Interviewer: The target is DsrE, a bacterial sulfur reduction protein, possibly just one domain of it. Its sequence is: MNIEKVAFIVNETENCWQALRSAFGCMVDNLWCGVFFVGCNIEIHYSQLSEEEFREHLESFAVDFEAEIYTNVKADADKYDHVKYLSLEDMIPKIRTYQLIVPF

The starting design is a 94-residue minibinder: SAVEEIAEILEDSKEKALKGELDVDEVFKALKILVEVAKKTDPEKAKKLEKKVNETEKEVKEAIKKSKEKIEVVKFVFVDNGGFGIPYQYYLNQ

Modelled complex:
Amino acid sequence: MNIEKVAFIVNETENCWQALRSAFGCMVDNLWCGVFFVGCNIEIHYSQLSEEEFREHLESFAVDFEAEIYTNVKADADKYDHVKYLSLEDMIPKIRTYQLIVPF
Amino acid sequence: SAVEEIAEILEDSKEKALKGELDVDEVFKALKILVEVAKKTDPEKAKKLEKKVNETEKEVKEAIKKSKEKIEVVKFVFVDNGGFGIPYQYYLNQ
């Protein structure tokens, strides 16, 4: 099987940055990535990353690399411009378009 | 419904895992996450699906254990380099 699309399922707030870093690594290797924040808040648990730097990385992921970034928490989608809200019911069909699912 | 869509992921994942195309532990961990979140909106159906997920995981692991074929899986390895870790490694019949 030739893997081209990878979905990252993030369920723990502590893992938000690690999941995004992993998705970035995959995109550098020419994989299409979707990051799905499910049932957790998006928070930075990495002391060397400011909120402004985080927002810049989100823009790069979404705009420059065309990664899909979703959450089922409306407040986080309102807080971050490049994070889109999907209910769980709508999110799962999107996840199904991916070939590999990786939990975080 | 979310539960029905997760059930479709389960069936697709079972097929791929039996062919050695997915890491069984990783994919079933992801499925369990999705089911736990689904319990918040449809607890009856989600609990039913949880039981099926656990049973399917056991069936897949037993079937793989009995297989004589070598199974290669995709794995991710991360290296923290103080900013960006871009390490992963996968093998999948390539």

Which site does it occupy?

Designer: The binder's two helices lie against the target helix running from L88 to R96 and the strand around I101 and P103. Its two strands and their connecting loop reach another target helix, around R21 to C26. Every structure and binding outcome here comes from computation, not experiment.

Interviewer: The first trial is E5K. Would you expect it to destabilise the complex?

Designer: Yes, the complex is likely destabilised. E5, in the binder's first helix, rests against target I92, P93 and R96 and forms a salt bridge with that arginine. The variant has no reliable pose, so repulsion between lysine and R96 is only an inference. The starting design remains the reference, meaning the best so far, on which each trial builds.

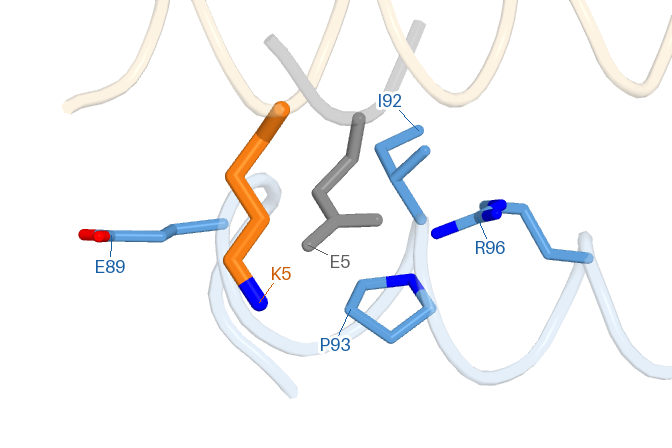
E5K laid onto the reference pose near target E89, I92, P93 and R96, with the old side chain gray, the new one orange and target residues blue. These views use one predicted model apiece and draw its polar contacts as dashes; the description keeps to bonds found in a majority of the models.

Interviewer: Does the A2L variant bind less well than the reference?

Designer: Yes, it is predicted to bind less well. A2 begins the binder's first helix, touching target L88 and E89. Leucine may be too bulky there, though the variant cannot be placed with confidence.

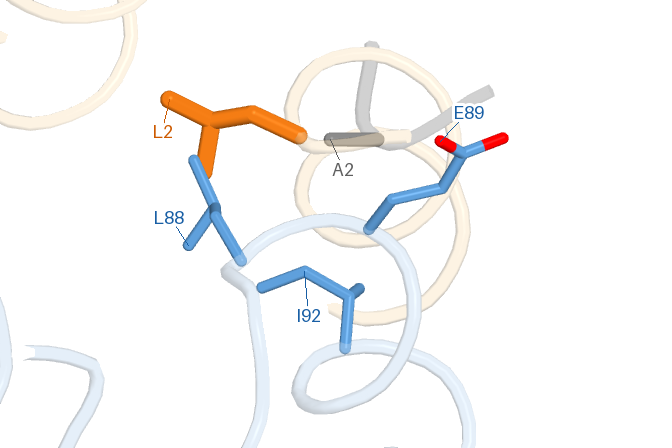
A2L laid onto the reference pose beside target L88, E89 and I92.

Interviewer: Should I expect V79S+D80Q to leave binding intact, or change it?

Designer: Expect a change for the worse. In the binder's first strand, V79 only grazes target R21, while D80 forms a salt bridge with it. Glutamine lacks the charge and serine favors strands less than valine, so either could contribute. The new pose is uncertain.

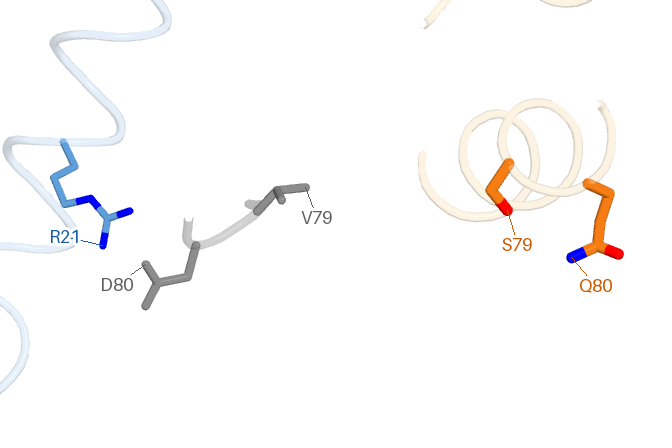
V79S+D80Q laid onto the reference pose near target R21.

Interviewer: Would you expect K16N+G85Q to destabilise the complex?

Designer: Yes, it is likely destabilised. K16 in the binder's first helix hardly reaches target Q99, and G85 in its second strand just brushes target R21. With such faint contacts and no dependable new pose, the cause is unclear.

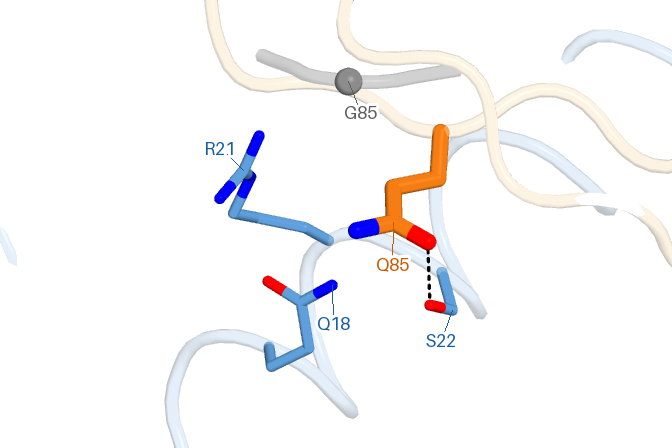
G85Q with target Q18, R21 and S22.

Interviewer: Does D80Q+L92F bind less well than the reference?

Designer: Yes, less well in the prediction, with no clear placement. The binder again gives up the charge that pairs with target R21, while its second-strand L92, which touches target I3, becomes larger. Both trials containing D80Q fare worse, but neither isolates it.

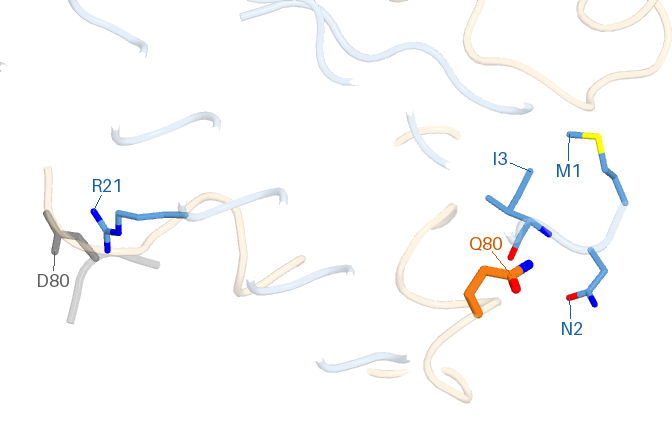
D80Q laid onto the reference pose, with target M1, N2, I3 and R21.

Interviewer: Should V37R leave binding intact, or change it?

Designer: The predicted change is for the worse. V37, in the binder's second helix, nestles against target V38 and L88. A long, charged arginine probably suits that nonpolar patch poorly, although its own contacts are unresolved.

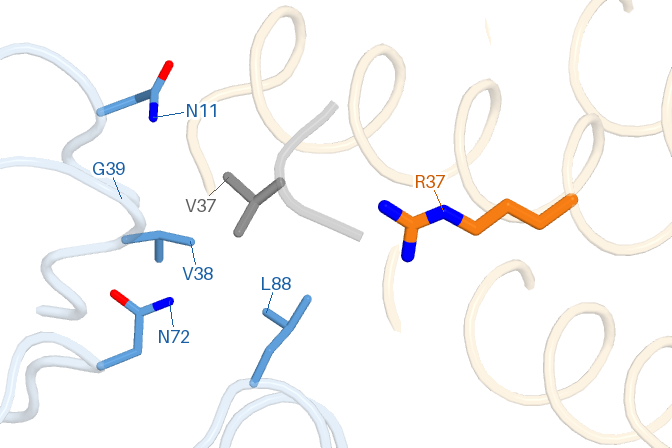
V37R laid onto the reference pose among target N11, V38, G39, N72 and L88.

Interviewer: Would E5A+L34A destabilise the complex?

Designer: Yes, that is the prediction. Binder E5 and L34 meet target I92 from different helices, and E5 also pairs with target R96. Two alanines would offer less packing and no salt bridge, but no trustworthy pose emerges, and their effects cannot be separated.

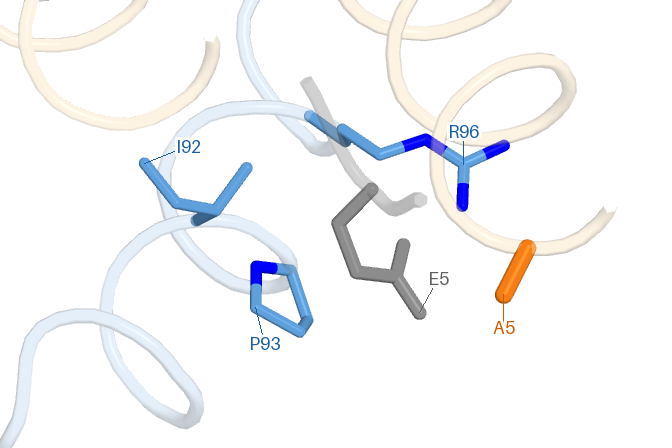
E5A laid onto the reference pose near target I92, P93 and R96.

Interviewer: Does the I6Y variant bind less well than the reference?

Designer: Yes, its modelled binding is weaker. I6 in the binder's first helix makes a hydrophobic contact with target I92. Tyrosine's larger ring and polar hydroxyl may be hard to accommodate, though there is no firm pose to confirm that.

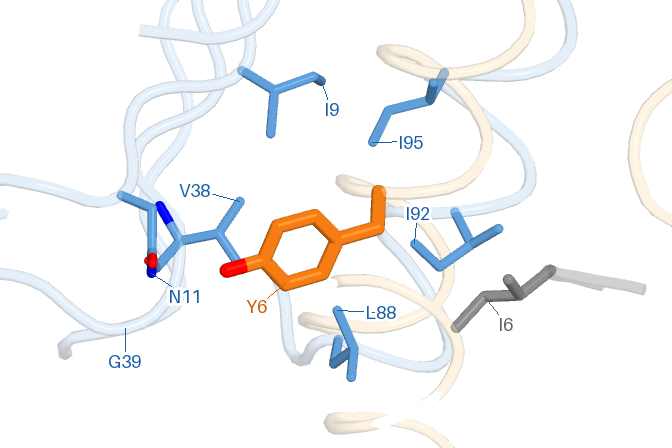
I6Y laid onto the reference pose among target I9, V38, L88, I92 and I95.

Interviewer: Should I expect G85K to leave binding intact, or change it?

Designer: Expect a large change for the better, making this the new reference. Where glycine only brushes target R21, binder K85 makes a backbone hydrogen bond to target S22, hydrogen bonds to the backbone of P103 and lies against F104. Lysine's long chain and polar tip plausibly anchor the second strand. Length alone may not suffice, since glutamine here fares worse, albeit alongside K16N.

Nearby, binder F84 gains target Q18, while binder F78 loses target S22 and F104, and binder D80 loses its salt bridge. The gain may therefore reflect a resettling of this whole region.

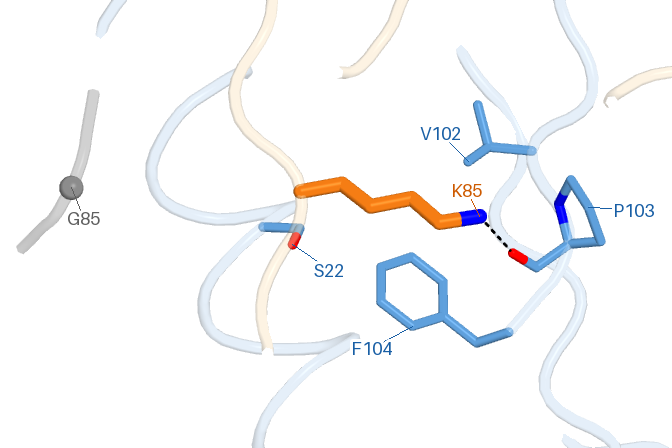
G85K with the old binder laid onto the new pose, beside target S22, V102, P103 and F104.

Interviewer: With G85K carried forward, would you expect K16Y to destabilise the complex?

Designer: Yes, it is likely destabilised. Tyrosine trades a marginal contact with target Q99 for packing against M1, and binder L22, L31 and L34 gain target L100, I101 and I9 respectively. These contacts do not explain the decline, but they show that touching more need not help.

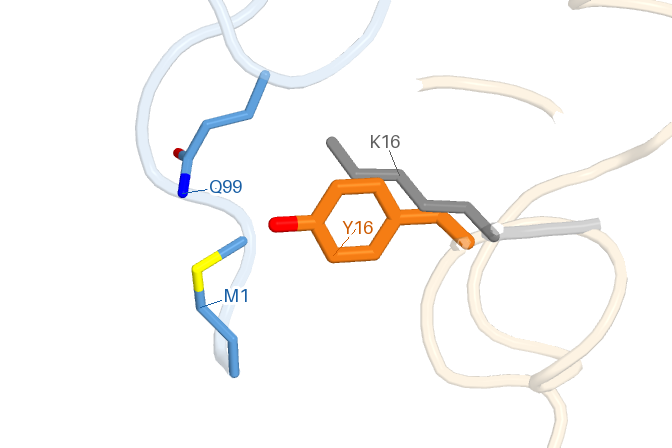
K16Y with target M1 and Q99.

Interviewer: Does K16R+I33M bind less well than the reference?

Designer: No, it is predicted to bind about as well. Binder R16 turns the faint contact with target Q99 into a hydrogen bond to its backbone. In the second helix, M33 keeps isoleucine's contact with target N11 and adds P103 and F104. Despite further contacts elsewhere, there is no clear net benefit, and neither substitution is kept.

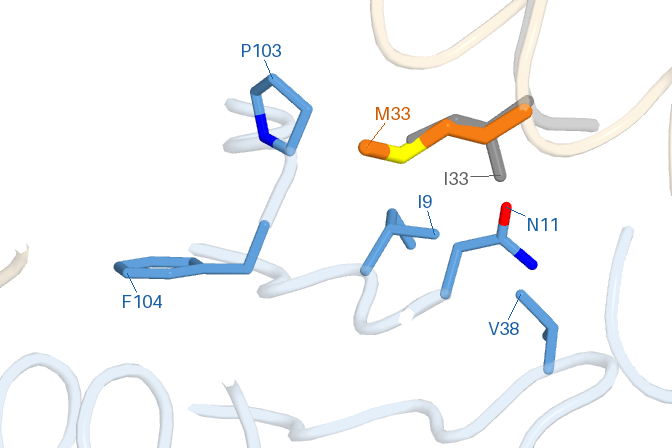
I33M with target I9, N11, V38, P103 and F104.

Interviewer: Should I expect K29Y to leave binding intact, or change it?

Designer: Expect a large change for the worse. Position 29, in the binder's second helix, touches target P103 as either lysine or tyrosine. Elsewhere, binder F84 loses target Q18. The rigid ring may disturb how the binder sits, but the contacts hardly account for so large a drop.

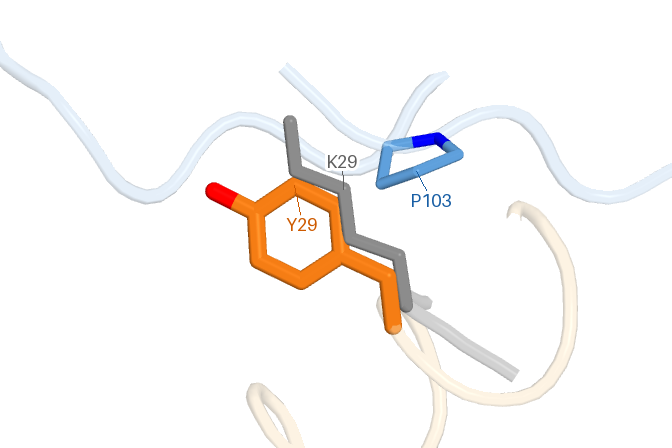
K29Y beside target P103.

Interviewer: Would you expect I9F in the binder to destabilise the complex?

Designer: No, the complex is likely stabilised, and I9F joins G85K in the reference. This first-helix isoleucine touches target I92 and R96. Phenylalanine keeps both and reaches I95 and I101, suggesting that it fills spare hydrophobic space between the target's helix and strand.

The polar contacts shift too. Target R96 switches its salt bridge from binder E5 to E8, and binder S1 gains a backbone hydrogen bond to target E89. The improvement comes even though E5 now sits near the like charge of E89 and binder A30 loses its packing against target I101.

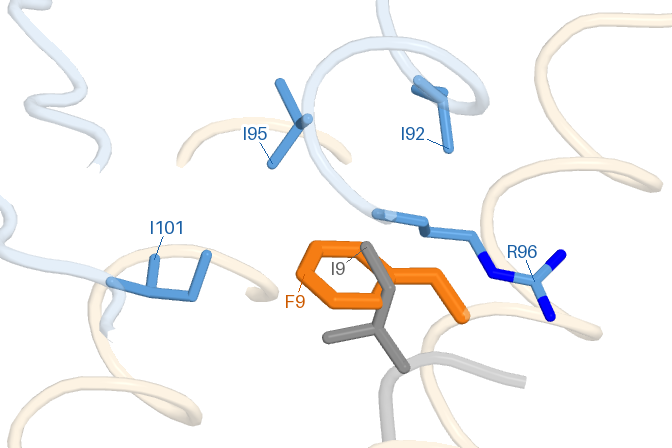
I9F with target I92, I95, R96 and I101.

Interviewer: Does A30V+L92I bind less well than that reference?

Designer: No, it is predicted to bind better, and both substitutions are carried forward. In the binder's second helix, A30 only skims target I9, I101 and P103, whereas valine sits against all three. Binder position 92 has no consistent target contact before or after. That makes valine's added nonpolar bulk a plausible explanation, but no trial separates the two. Elsewhere, binder F78 regains target F104, binder D80 regains its salt bridge with target R21, and binder K85 hydrogen bonds to target Q18.

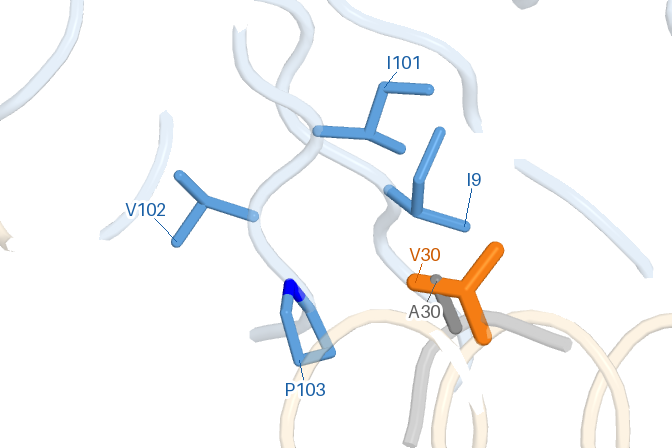
A30V with target I9, I101, V102 and P103.

Interviewer: Should K29D leave binding intact, or change it?

Designer: It leaves predicted binding essentially intact, and the reference stays. Aspartate touches target P103 as lysine does. Since reversing the charge is tolerated, tyrosine's trouble here probably lies in its size or shape, although that trial uses an earlier reference.

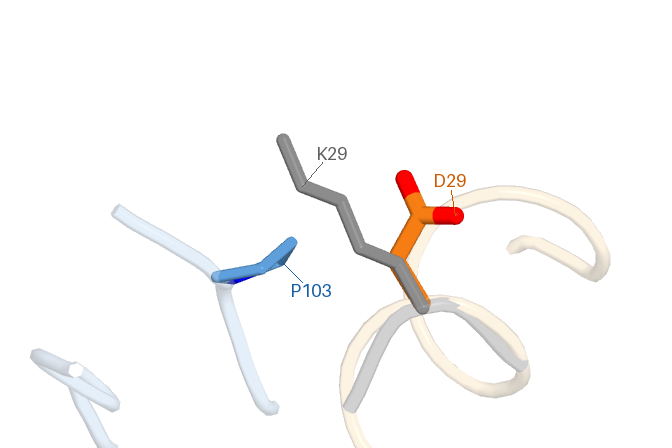
K29D beside target P103.

Interviewer: Would you expect A2P to destabilise the complex?

Designer: No, stability likely stays about the same, so alanine is retained. Proline keeps the contacts with target L88 and E89. It is compact and often tolerated at the start of a helix, which may be why it is accepted where leucine, in the starting design, is not.

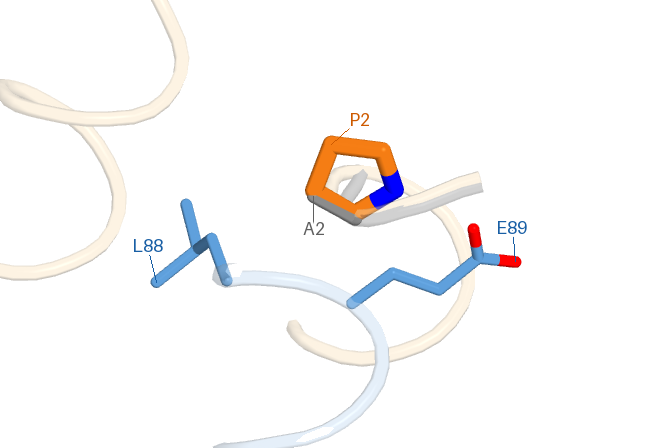
A2P with target L88 and E89.

Interviewer: Which design comes out best overall?

Designer: The one carrying I9F+A30V+G85K+L92I, which has a confidently modelled interface and is predicted to bind far better than the start. Its sequence is: SAVEEIAEFLEDSKEKALKGELDVDEVFKVLKILVEVAKKTDPEKAKKLEKKVNETEKEVKEAIKKSKEKIEVVKFVFVDNGGFKIPYQYYINQ

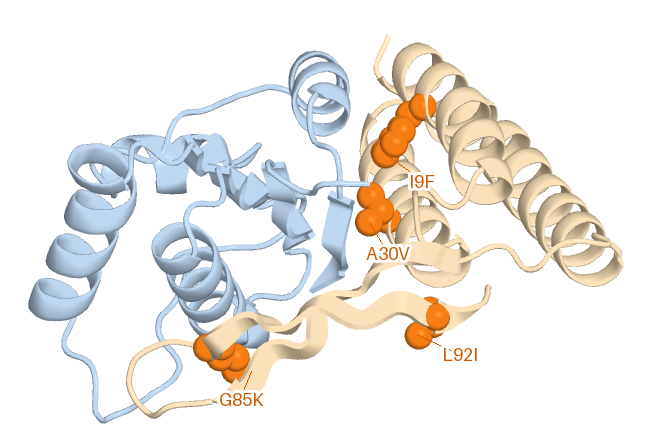
The whole final complex, with the target pale blue, the binder pale orange and the side chains that differ from the start as orange spheres.

Interviewer: What does this target want from a binder?

Designer: The predictions favor closely fitted hydrophobic side chains on the binder's helices. That means phenylalanine at 9 against target I92, I95 and I101, and aliphatic residues at 6 against target I92 and at 37 against target V38 and L88. Valine at 30 fits against the target's strands, though its support comes only together with L92I.

On the binder's strands, they favor lysine at 85, which in the final model hydrogen bonds to target Q18 and the backbone of R21. Around it, binder F76, F78 and F84 supply aromatic packing. Acidic residues complement the target's arginines, with binder D80 pairing with R21, and binder E8 and D12 with R96.

They disfavor leucine at binder position 2, lysine at 5, tyrosine at 6, 16 and especially 29, and arginine at 37. Extra bulk appears useful only where the target has room and matching chemistry for it.